# Antibody mutations against a PTS EIIA type-2 domain-containing protein

The target was the PTS EIIA type-2 domain-containing protein from Liquorilactobacillus.

Target sequence: MKKIILWEPSFTVLNKASLLEAITDYLVKHGLIKDQKEAIIAINKREILGSTLIAPNLAIPHLKSYAIREAALIFVKLQNTLTDWQKDSQVERFIFTIVPEKCPVADLKMLKYFYIKLADDKKMEIFSHGSQKEIQKIL

Starting Fv, with heavy chain (HC) and light chain (LC) each numbered sequentially: VH: EVQLVQSGAEVKKPGESLKISCKGSGYSFNYKDIGWVRQMPGKGLEWMGFIYPGDSNINYAPSFQGQVTISADKSISTAYLQWSSLKASDTAMYYCARLIAHFLGGFLGSWGQGTLVTVSS VL: DIQMTQSPSSLSASVGDRVTITCRASQSIIFYLAWYQQKPGKAPKLLIYAADYLESGVPSRFSGSGSGTDFTLTISSLQPEDFATYYCQQGYDDTVTFGQGTKVEIK

Backbone model:
């Protein structure tokens, strides 16, 4: 499973739609997804089912799809907050979790350890407010 | 320090309404699910459902759908469990618990002290 | 719904004994399994989550193992304070089900 940190990337991100386009374009160019449009559709379908906010400024968009080539965690810290991710939200931190339809056992174990970190209040403080170096140590 | 403090014990008659509370502190209340668990006298634990206070999204266990109402008031960091008409079979201990993260399958890390509800004629 | 079956329903053991409690899911729950301890008159306490991860402050004599459908809670050396009822709980796919419980009695 790949672990990627995009810290204040030079993407032109104005809103949710432009963030999803920028992230999925990055993932296509790095060989992690097959189909940008299908990935955006799948993320949006998941977001309709319920909130992925786990802190005031942090969302965890996730999807399982045939469009995914490789399991990955992608931490994104934007320069500016998005106010349109969800109604009444201000989000600048994202952990995109992407999983192929047939996920290898080794990647499932790495997902388990990641989810355990989300259950730890000290780790959550780092994900929500920590520096790039702190994030790199725990991702 | 994470704390869940529940309202006191209740003695009620069949047909009466009831709303019990669970006040959370020491964490970001709006962004953690609060679940409810029933334990009938001498019995095991039964899942009732959870609420995400941030958007009031509620997931009821099938056997409790339509039997109770789960709600939350973000302004006072409080979750509620409510009956419109109590039955004697509602006699039980009721716990609230904070889910660690629902992506981990709703593991219940912090528990309230419980509210004993006694319904008798 | 995913059914959780615990075994045994109750057991008696001496201080120092190794105790094992098993939990079987009616379908694969991968690693979405927790163990709780409940003492009489008290709220349940989380011991283990994600099948094998020990909660902070829980003594190291407690351990969990398994994946898929078959899971085990082990107490390596039973202590007097371990007299309690133990519950497994699945949390797979936004559902929650508890096992029926295992009462551990100390001789």
């Amino acid at each position: 499973m790949k672990k990627i940190i995009l810290w204040e990337p030079s993407f032109t991100v104005l809103n949710k739609a432009s963030l999803l386009e920028a992230i999925t374009d990055y993932l296509v160019k790095h060989g992690l997804i097959k189909d940008q449009k299908e990935a955006i559709i799948a993320i949006n379908k998941r977001e309709i089912l319920g909130s992925t906010l786990i802190a005031p400024n942090l969302a965890i968009p996730h999807l399982k799809s045939y469009a995914i080539r490789e399991a990955a965690l992608i931490f994104v810290k934007l320069q500016n907050t998005l106010t349109d991710w969800q109604k009444d939200s201000q989000v600048e931190r994202f952990i995109f979790t992407i999983v192929p339809e047939k996920c290898p056992v080794a990647d499932l174990k790495m997902l388990k350890y990641f989810y355990i970190k989300l259950a730890d209040d000290k780790k959550m403080e780092i994900f929500s407010h920590g520096s790039q170096k702190e994030i790199q140590k725990i991702l | 320090e994470v704390q869940l403090v529940q309202s006191g014990a209740e003695v009620k008659k069949p047909g009466e309404s009831l709303k019990i509370s669970c006040k959370g502190s020491g964490y970001s209340f709006n962004y953690k699910d609060i679940g409810w668990v029933r334990q009938m006298p001498g019995k095991g634990l039964e899942w009732m459902g959870f609420i995400y206070p941030g958007d009031s999204n509620i997931n009821y266990a099938p056997s409790f759908q339509g039997q109770v109402t789960i709600s939350a008031d973000k302004s006072i960091s409080t979750a509620y469990l409510q009956w419109s008409s109590l039955k004697a079979s509602d006699t039980a201990m009721y716990y609230c618990a904070r889910l660690i993260a629902h992506f981990l399958g709703g593991f219940l890390g912090s528990w309230g002290q419980g509210t004993l509800v006694t319904v008798s004629s | 719904d995913i059914q959780m079956t615990q075994s045994p329903s109750s057991l008696s053991a001496s201080v120092g004994d190794r105790v094992t409690i098993t939990c079987r899911a009616s379908q694969s729950i991968i690693f979405y399994l927790a163990w709780y301890q409940q003492k009489p008159g008290k709220a349940p306490k989380l011991l283990i989550y994600a099948a094998d991860y020990l909660e902070s402050g829980v003594p190291s004599r407690f351990s969990g193992s398994g994946s898929g459908t078959d899971f085990t809670l082990t107490i390596s050396s039973l202590q007097p304070e371990d007299f309690a009822t133990y519950y497994c709980q699945q949390g797979y796919d936004d559902t929650v089900t508890f096992g029926q419980g295992t009462k551990v009695e100390i001789k």

All structures and binding outcomes described here were computed, not measured.

## HC Tyr31Ile

This mutant had lower predicted affinity than the starting design, which remained the incumbent. In CDR-H1, HC Tyr31 had lain across Leu53, Ile54, Ala55 and Pro56 of a target loop. Isoleucine reached only Ile54 and Ala55, and HC Tyr52 traded its hydrogen bond with the target's Leu53 backbone for one with Ser51. A broad ring probably covered this nonpolar stretch better than a short, branched side chain.

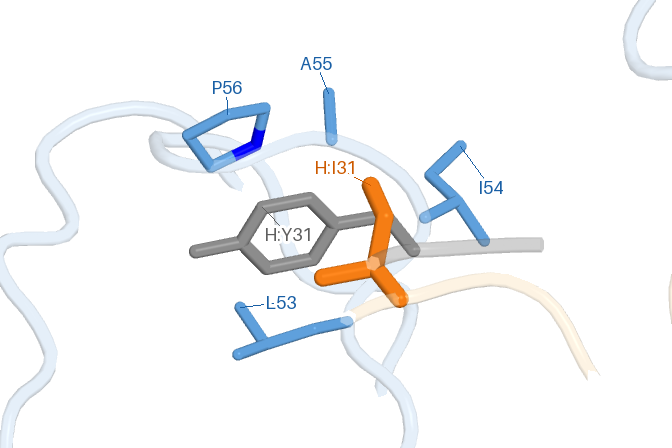
HC Tyr31Ile beside target Leu53, Ile54, Ala55 and Pro56, with the old side chain gray, the new one orange and the target blue. Throughout, dashed lines are the polar contacts of just the one model drawn; a bond that most other predictions lack is treated as absent in the text.

## LC Phe31Leu

LC Phe31Leu was predicted to reduce affinity sharply and was dropped. The CDR-L1 phenylalanine had rested against Lys112 on a target helix, where a flat ring can cover the lysine's hydrocarbon stem. The mutant could not be placed reliably on the target, so its contacts were unknown, but hydrophobicity alone seemed insufficient here.

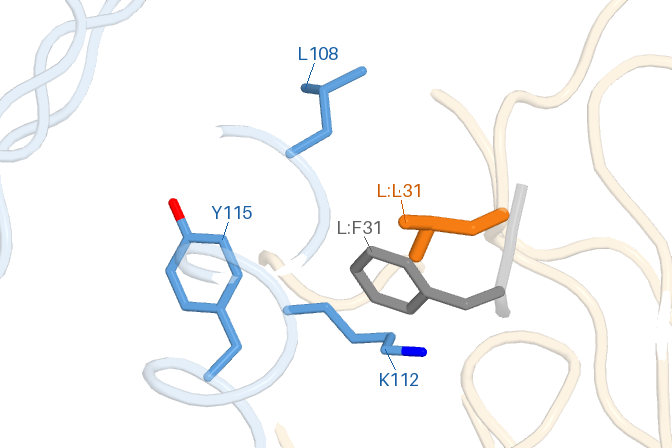
LC Phe31Leu with target Leu108, Lys112 and Tyr115.

## HC Ser28Asp + Ile100Leu + His102Lys

In modelled binding, this mutant outperformed the incumbent and replaced it. HC Asp28 in CDR-H1 grazed target Pro56, whereas serine had made no consistent contact. In CDR-H3, Leu100 met target Ala119 more lightly than isoleucine had, and Lys102 skimmed target Ser51, Leu53, Ile54 and Leu118, where histidine had skimmed Arg46 and Ser51.

Nearby, HC Asp55 settled against target Ser51 and HC Phe103 against Ile54, while LC Ala50 lost its packing with Ile116. A closer fit to the loop may have helped, but no single mutation could be credited.

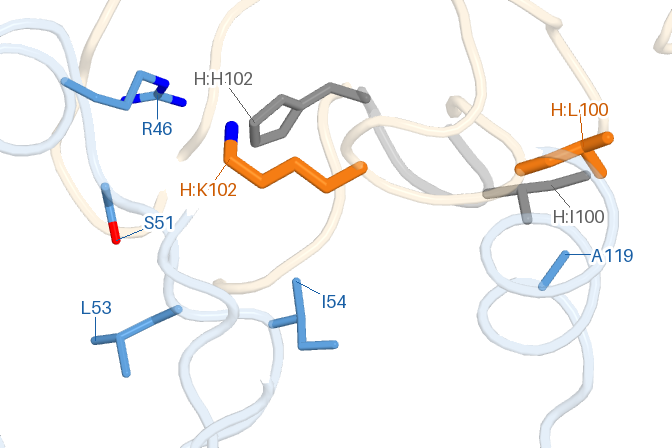
HC His102Lys and Ile100Leu with target Arg46, Ser51, Leu53, Ile54 and Ala119.

## HC Ala101Trp + LC Phe31Ile + LC Tyr53Glu

This combination came out far behind the incumbent in the predictions and was discarded. Beforehand, HC Ala101 had fitted against target Leu118 and Ala119, LC Phe31 against Lys112, and LC Tyr53 in CDR-L2 against Ile116. The mutant gave no dependable binding geometry. Crowding by tryptophan, loss of the phenylalanine ring and a charge beside Ile116 were all plausible causes.

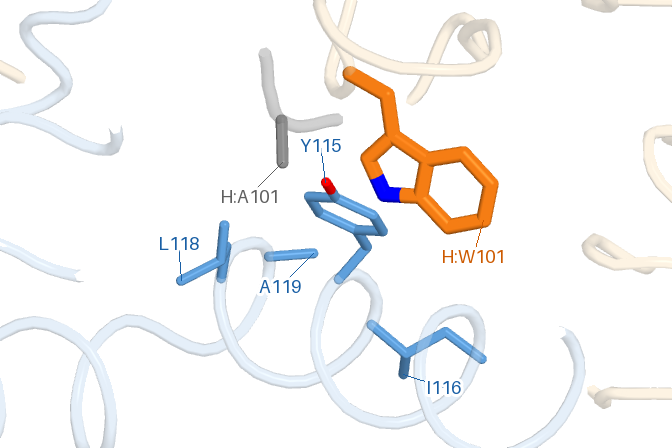
HC Ala101Trp, laid onto the earlier design's pose, with target Tyr115, Ile116, Leu118 and Ala119.

## HC Asn57Met + LC Phe31Glu + LC Ala50Trp

Predicted affinity was lower for this mutant, and the incumbent stayed. LC Glu31 replaced ring packing with a salt bridge to target Lys112, and LC Trp50 kept alanine's packing and backbone hydrogen bond with that lysine. In CDR-H2, Met57 brushed target Leu49 and Gly50, where asparagine had brushed Leu49, while HC Asp55 lost both its packing and its hydrogen bond with target Ser51. The new charge pair apparently did not offset the combined losses.

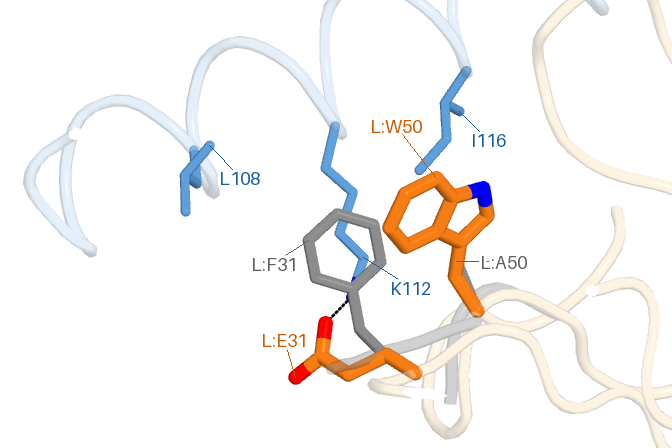
LC Ala50Trp and Phe31Glu with target Leu108, Lys112 and Ile116.

## LC Phe31Arg

LC Phe31Arg was expected to weaken binding greatly and was not kept. Arginine lay against target Tyr113 instead of Lys112, and LC Ala50 lost its hydrogen bond and packing with the lysine. LC Tyr49 shifted from target Ile116 to Ala119, while LC Tyr32 picked up Lys112 and HC Leu100 closed on Ala119. Losing the ring, perhaps compounded by repulsion between positive charges, appeared to unseat the LC from its position on the helix.

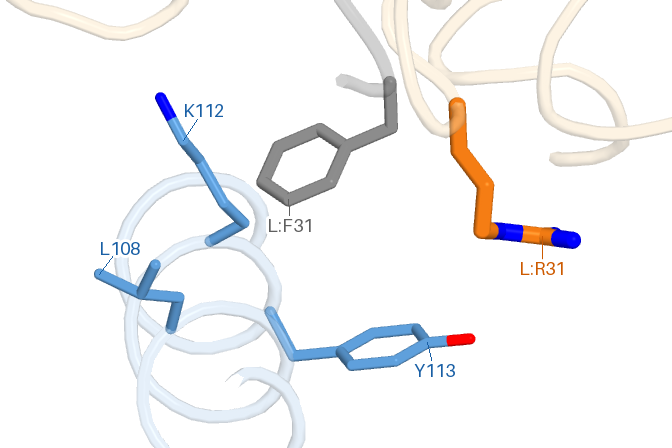
LC Phe31Arg with target Leu108, Lys112 and Tyr113.

## HC Phe103Pro

The computed binding of this mutant paralleled that of the incumbent, which was retained. The CDR-H3 phenylalanine had reached target Thr52, Ile54, Ile60, His62 and Tyr115, whereas proline met only Tyr115 and Leu118. HC Lys102 gained a hydrogen bond to the target's Ser51 backbone, although HC Asp55 no longer packed against Ser51, nor HC Ala101 against Ala119. The large ring was seemingly dispensable, perhaps because proline compensated by restricting the loop's flexibility.

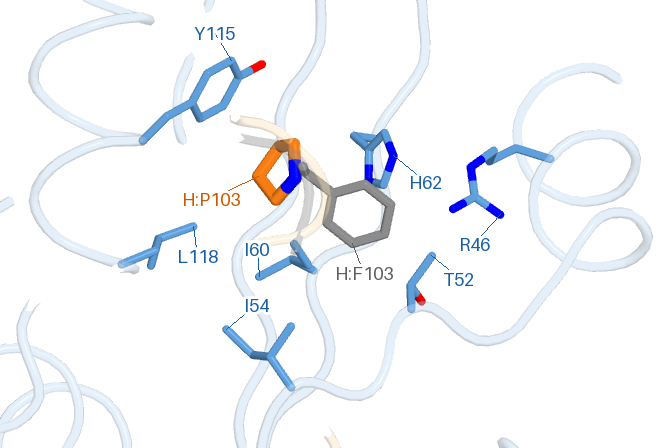
HC Phe103Pro with target Arg46, Thr52, Ile54, Ile60, His62, Tyr115 and Leu118.

## HC Leu104Phe + LC Phe31Trp + LC Asp52Arg

The predictions put this mutant well behind the incumbent, and it was set aside. HC Phe104 in CDR-H3 kept leucine's contacts with target Tyr115 and Ile116 and added Ala119, and LC Trp31 still lay against Lys112. However, replacing Asp52 in CDR-L2 removed a salt bridge to Lys112, and arginine found no stable partner. HC Phe103 also lost its packing with target Tyr115, as did LC Ala50 with Lys112. The charge reversal was a likely cause, though the larger rings could have contributed.

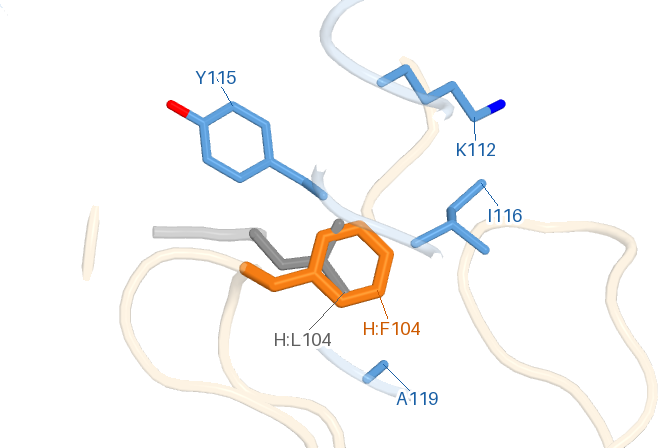
HC Leu104Phe with target Lys112, Tyr115, Ile116 and Ala119.

## HC Gly54Leu + HC Phe103Pro + LC Gly91Ser

This mutant had higher predicted affinity and became the incumbent. HC Leu54 in CDR-H2 gained nonpolar contact with target Leu53, where glycine had offered no side chain. HC Pro103 sat against target Ile60, Tyr115 and Leu118, giving up Thr52, Ile54 and His62. LC position 91, in CDR-L3, made no lasting target contact before or after.

Because proline alone had been neutral, the gain probably required at least one of the other mutations. The leucine pairing was the most visible explanation, but it was not isolated.

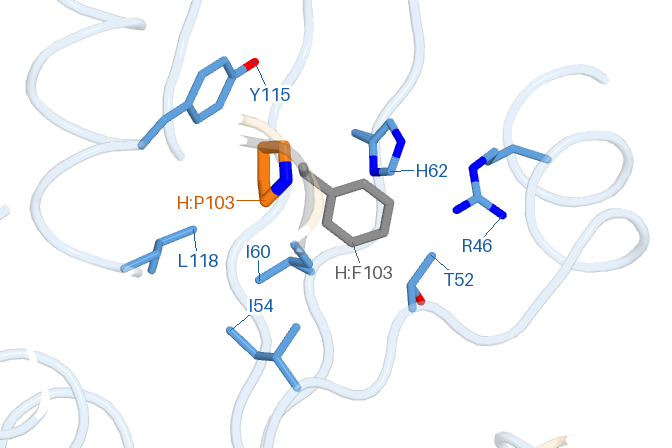
HC Phe103Pro with target Arg46, Thr52, Ile54, Ile60, His62, Tyr115 and Leu118.

## HC Lys32Glu + HC Leu100Val + LC Tyr49Ala

Together, these mutations were predicted to lower affinity substantially and were not carried forward. HC Lys32 in CDR-H1 had grazed target Leu118, and glutamate put a negative charge near target Asp121. Shortening the framework residue LC Tyr49 removed its contact with target Ile116. HC Val100 packed more firmly against Ala119, and HC Arg98 gained a salt bridge to Asp121, but HC Ala101 and Asp55 lost packing. Repulsion and reduced cover of the helix may have outweighed the gains.

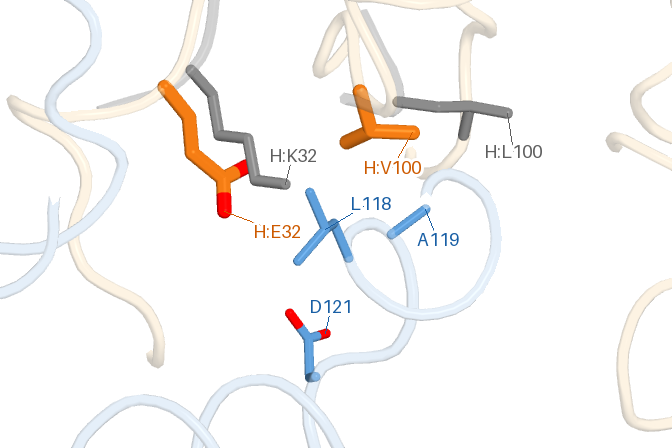
HC Leu100Val and Lys32Glu with target Leu118, Ala119 and Asp121.

## HC Leu100Trp + LC Phe31Asn + LC Ala50Thr

In modelled binding, this mutant underperformed by a wide margin, leaving the incumbent in place. LC Asn31 kept none of phenylalanine's packing with target Lys112 and Tyr115. LC Thr50 only brushed Lys112 and Ile116, without alanine's backbone hydrogen bond. HC Trp100 pressed against target Ala119 and HC Arg98 paired with Asp121, but HC Ala101 lost its packing and HC Asn57 its hydrogen bond to the target's Leu49 backbone. The loosened hold around Lys112 was a plausible cause.

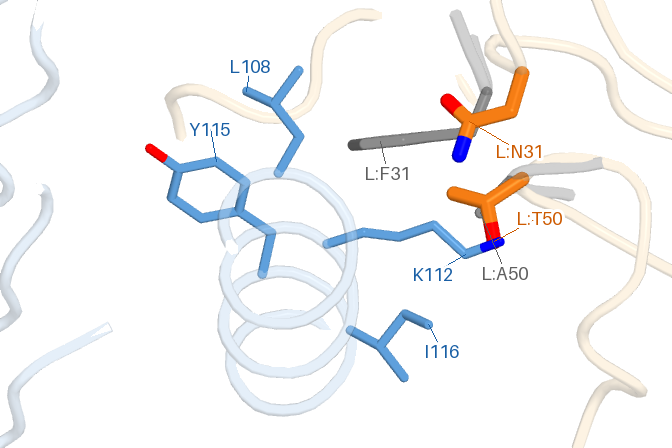
LC Ala50Thr and Phe31Asn with target Leu108, Lys112, Tyr115 and Ile116.

## HC Asp55Gly + Pro103Arg + Leu104Phe

This set fell far behind the incumbent in the predictions and was dropped. Glycine removed HC Asp55's packing and hydrogen bond at target Ser51, and HC Asn57 lost its bond to Leu49. HC Arg103 still met target Ile60, but left Tyr115 and Leu118 and brought a positive charge near Arg46. HC Phe104 kept leucine's partners, which made the lost hydrogen bonds and the repulsion the likelier problems.

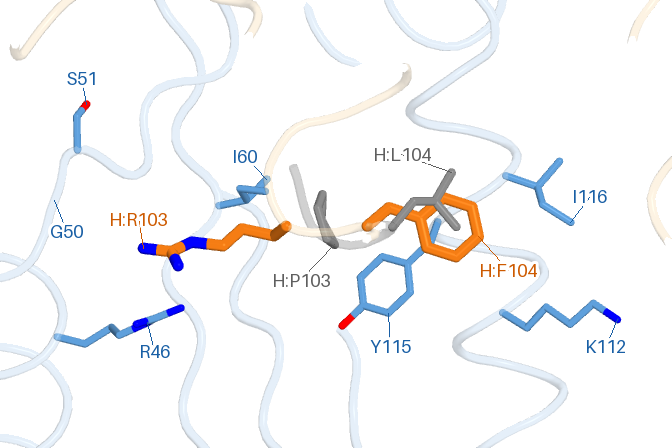
HC Pro103Arg and Leu104Phe with target Arg46, Gly50, Ser51, Ile60, Lys112, Tyr115 and Ile116.

## HC Leu99Gly

This mutant showed higher predicted affinity and took over as the incumbent. Neither residue at this CDR-H3 position made steady contact with the target. HC Ala101 lost its packing with target Leu118 and Ala119, as did HC Pro103 with Ile60, so the contacts did not explain the gain. Glycine may have eased strain within the loop.

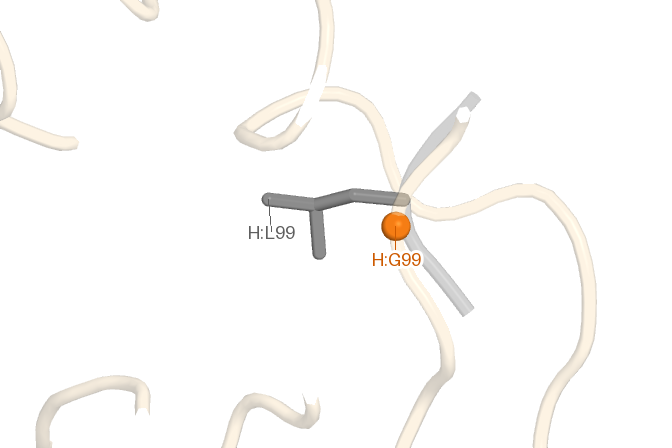
HC Leu99Gly, with no target residue close enough to be drawn.

## HC Asn57Ile

HC Asn57Ile was predicted to preserve affinity, and the incumbent kept its asparagine. Isoleucine gave up the hydrogen bond to the target's Leu49 backbone and only skimmed Leu49 and Gly50. That bond therefore seemed to contribute little on its own.

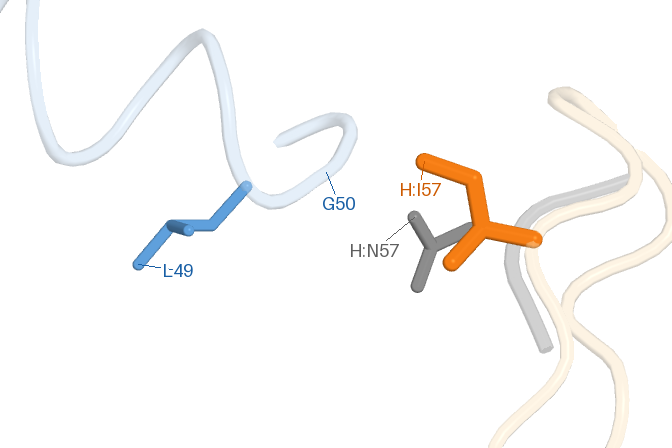
HC Asn57Ile with target Leu49 and Gly50.

## HC Lys102Leu

The mutant's computed binding matched the incumbent's, so lysine stayed. HC Lys102 had lightly touched target Ser51, Ile54, Ile60 and Leu118, whereas leucine packed against Ile54 alone. A positive charge was apparently unnecessary here, and nonpolar contact served about as well.

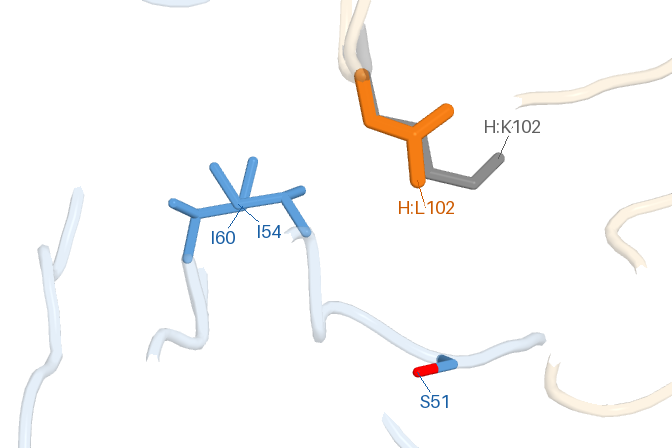
HC Lys102Leu with target Ser51, Ile54 and Ile60.

## HC Tyr31Ile + HC Tyr52His + LC Tyr49Val

This mutant was predicted to land far behind the incumbent and was discarded. HC Ile31 again missed target Leu53 and Pro56. HC His52 in CDR-H2 stayed against Ser51 but lacked tyrosine's hydrogen bond to the Leu53 backbone, and LC Val49 no longer reached Ile116. HC Asp55 and Asn57 lost their hydrogen bonds as well, though HC Lys102 gained one to target Ser51. Shrinking these tyrosines probably loosened the hold on loop and helix together.

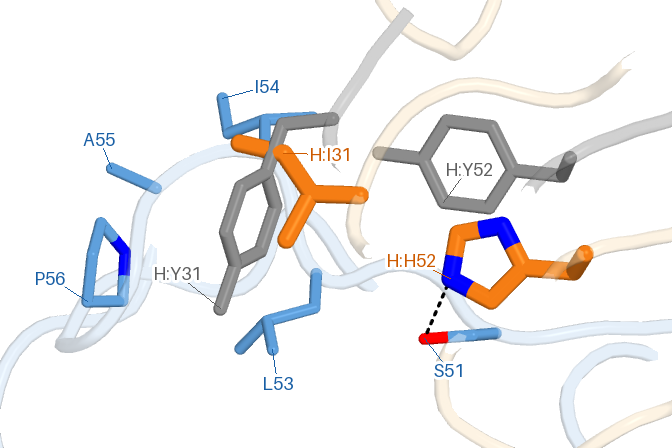
HC Tyr31Ile and Tyr52His with target Ser51, Leu53, Ile54, Ala55 and Pro56.

## The resulting design

The best design carried HC Ser28Asp + Gly54Leu + Leu99Gly + Ile100Leu + His102Lys + Phe103Pro and LC Gly91Ser. Its interface was modelled with confidence, and its predicted binding was far better than that of the starting design.

Final sequence: VH: EVQLVQSGAEVKKPGESLKISCKGSGYDFNYKDIGWVRQMPGKGLEWMGFIYPLDSNINYAPSFQGQVTISADKSISTAYLQWSSLKASDTAMYYCARGLAKPLGGFLGSWGQGTLVTVSS VL: DIQMTQSPSSLSASVGDRVTITCRASQSIIFYLAWYQQKPGKAPKLLIYAADYLESGVPSRFSGSGSGTDFTLTISSLQPEDFATYYCQQSYDDTVTFGQGTKVEIK

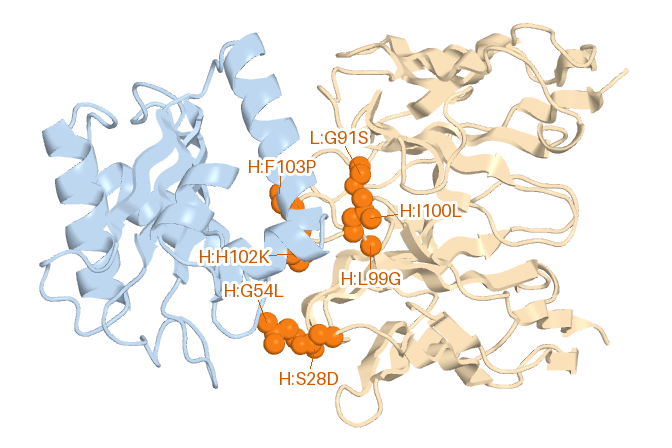
The final complex, with the target pale blue, the binder pale orange and side chains that differ from the start shown as orange spheres.

## What the predictions favored

On the target loop from Leu49 to Pro56, the predictions favored broad nonpolar cover from HC Tyr31, joined by HC Leu54 against Leu53. HC Tyr52 and Asp55 supplied hydrogen bonds to the backbone of target Leu53 and Ser51.

On the helix, target Lys112 was best served by a ring at LC Phe31, a backbone hydrogen bond from LC Ala50 and a negative charge at LC Asp52. Every mutant replacing LC Phe31 fared worse, although only leucine and arginine were tested alone. Target Tyr115, Ile116 and Ala119 took nonpolar or aromatic cover from HC Leu100, Pro103 and Leu104 and LC Tyr49 and Tyr53.

Away from the target, glycine was preferred to leucine at HC 99. HC 57 and 102 tolerated nonpolar replacements, and HC 103 accepted phenylalanine or proline. The predictions argued against shrinking the interface tyrosines and, mostly on evidence from combined mutations, against placing positive charge near target Lys112 or Arg46, or negative charge near Asp121.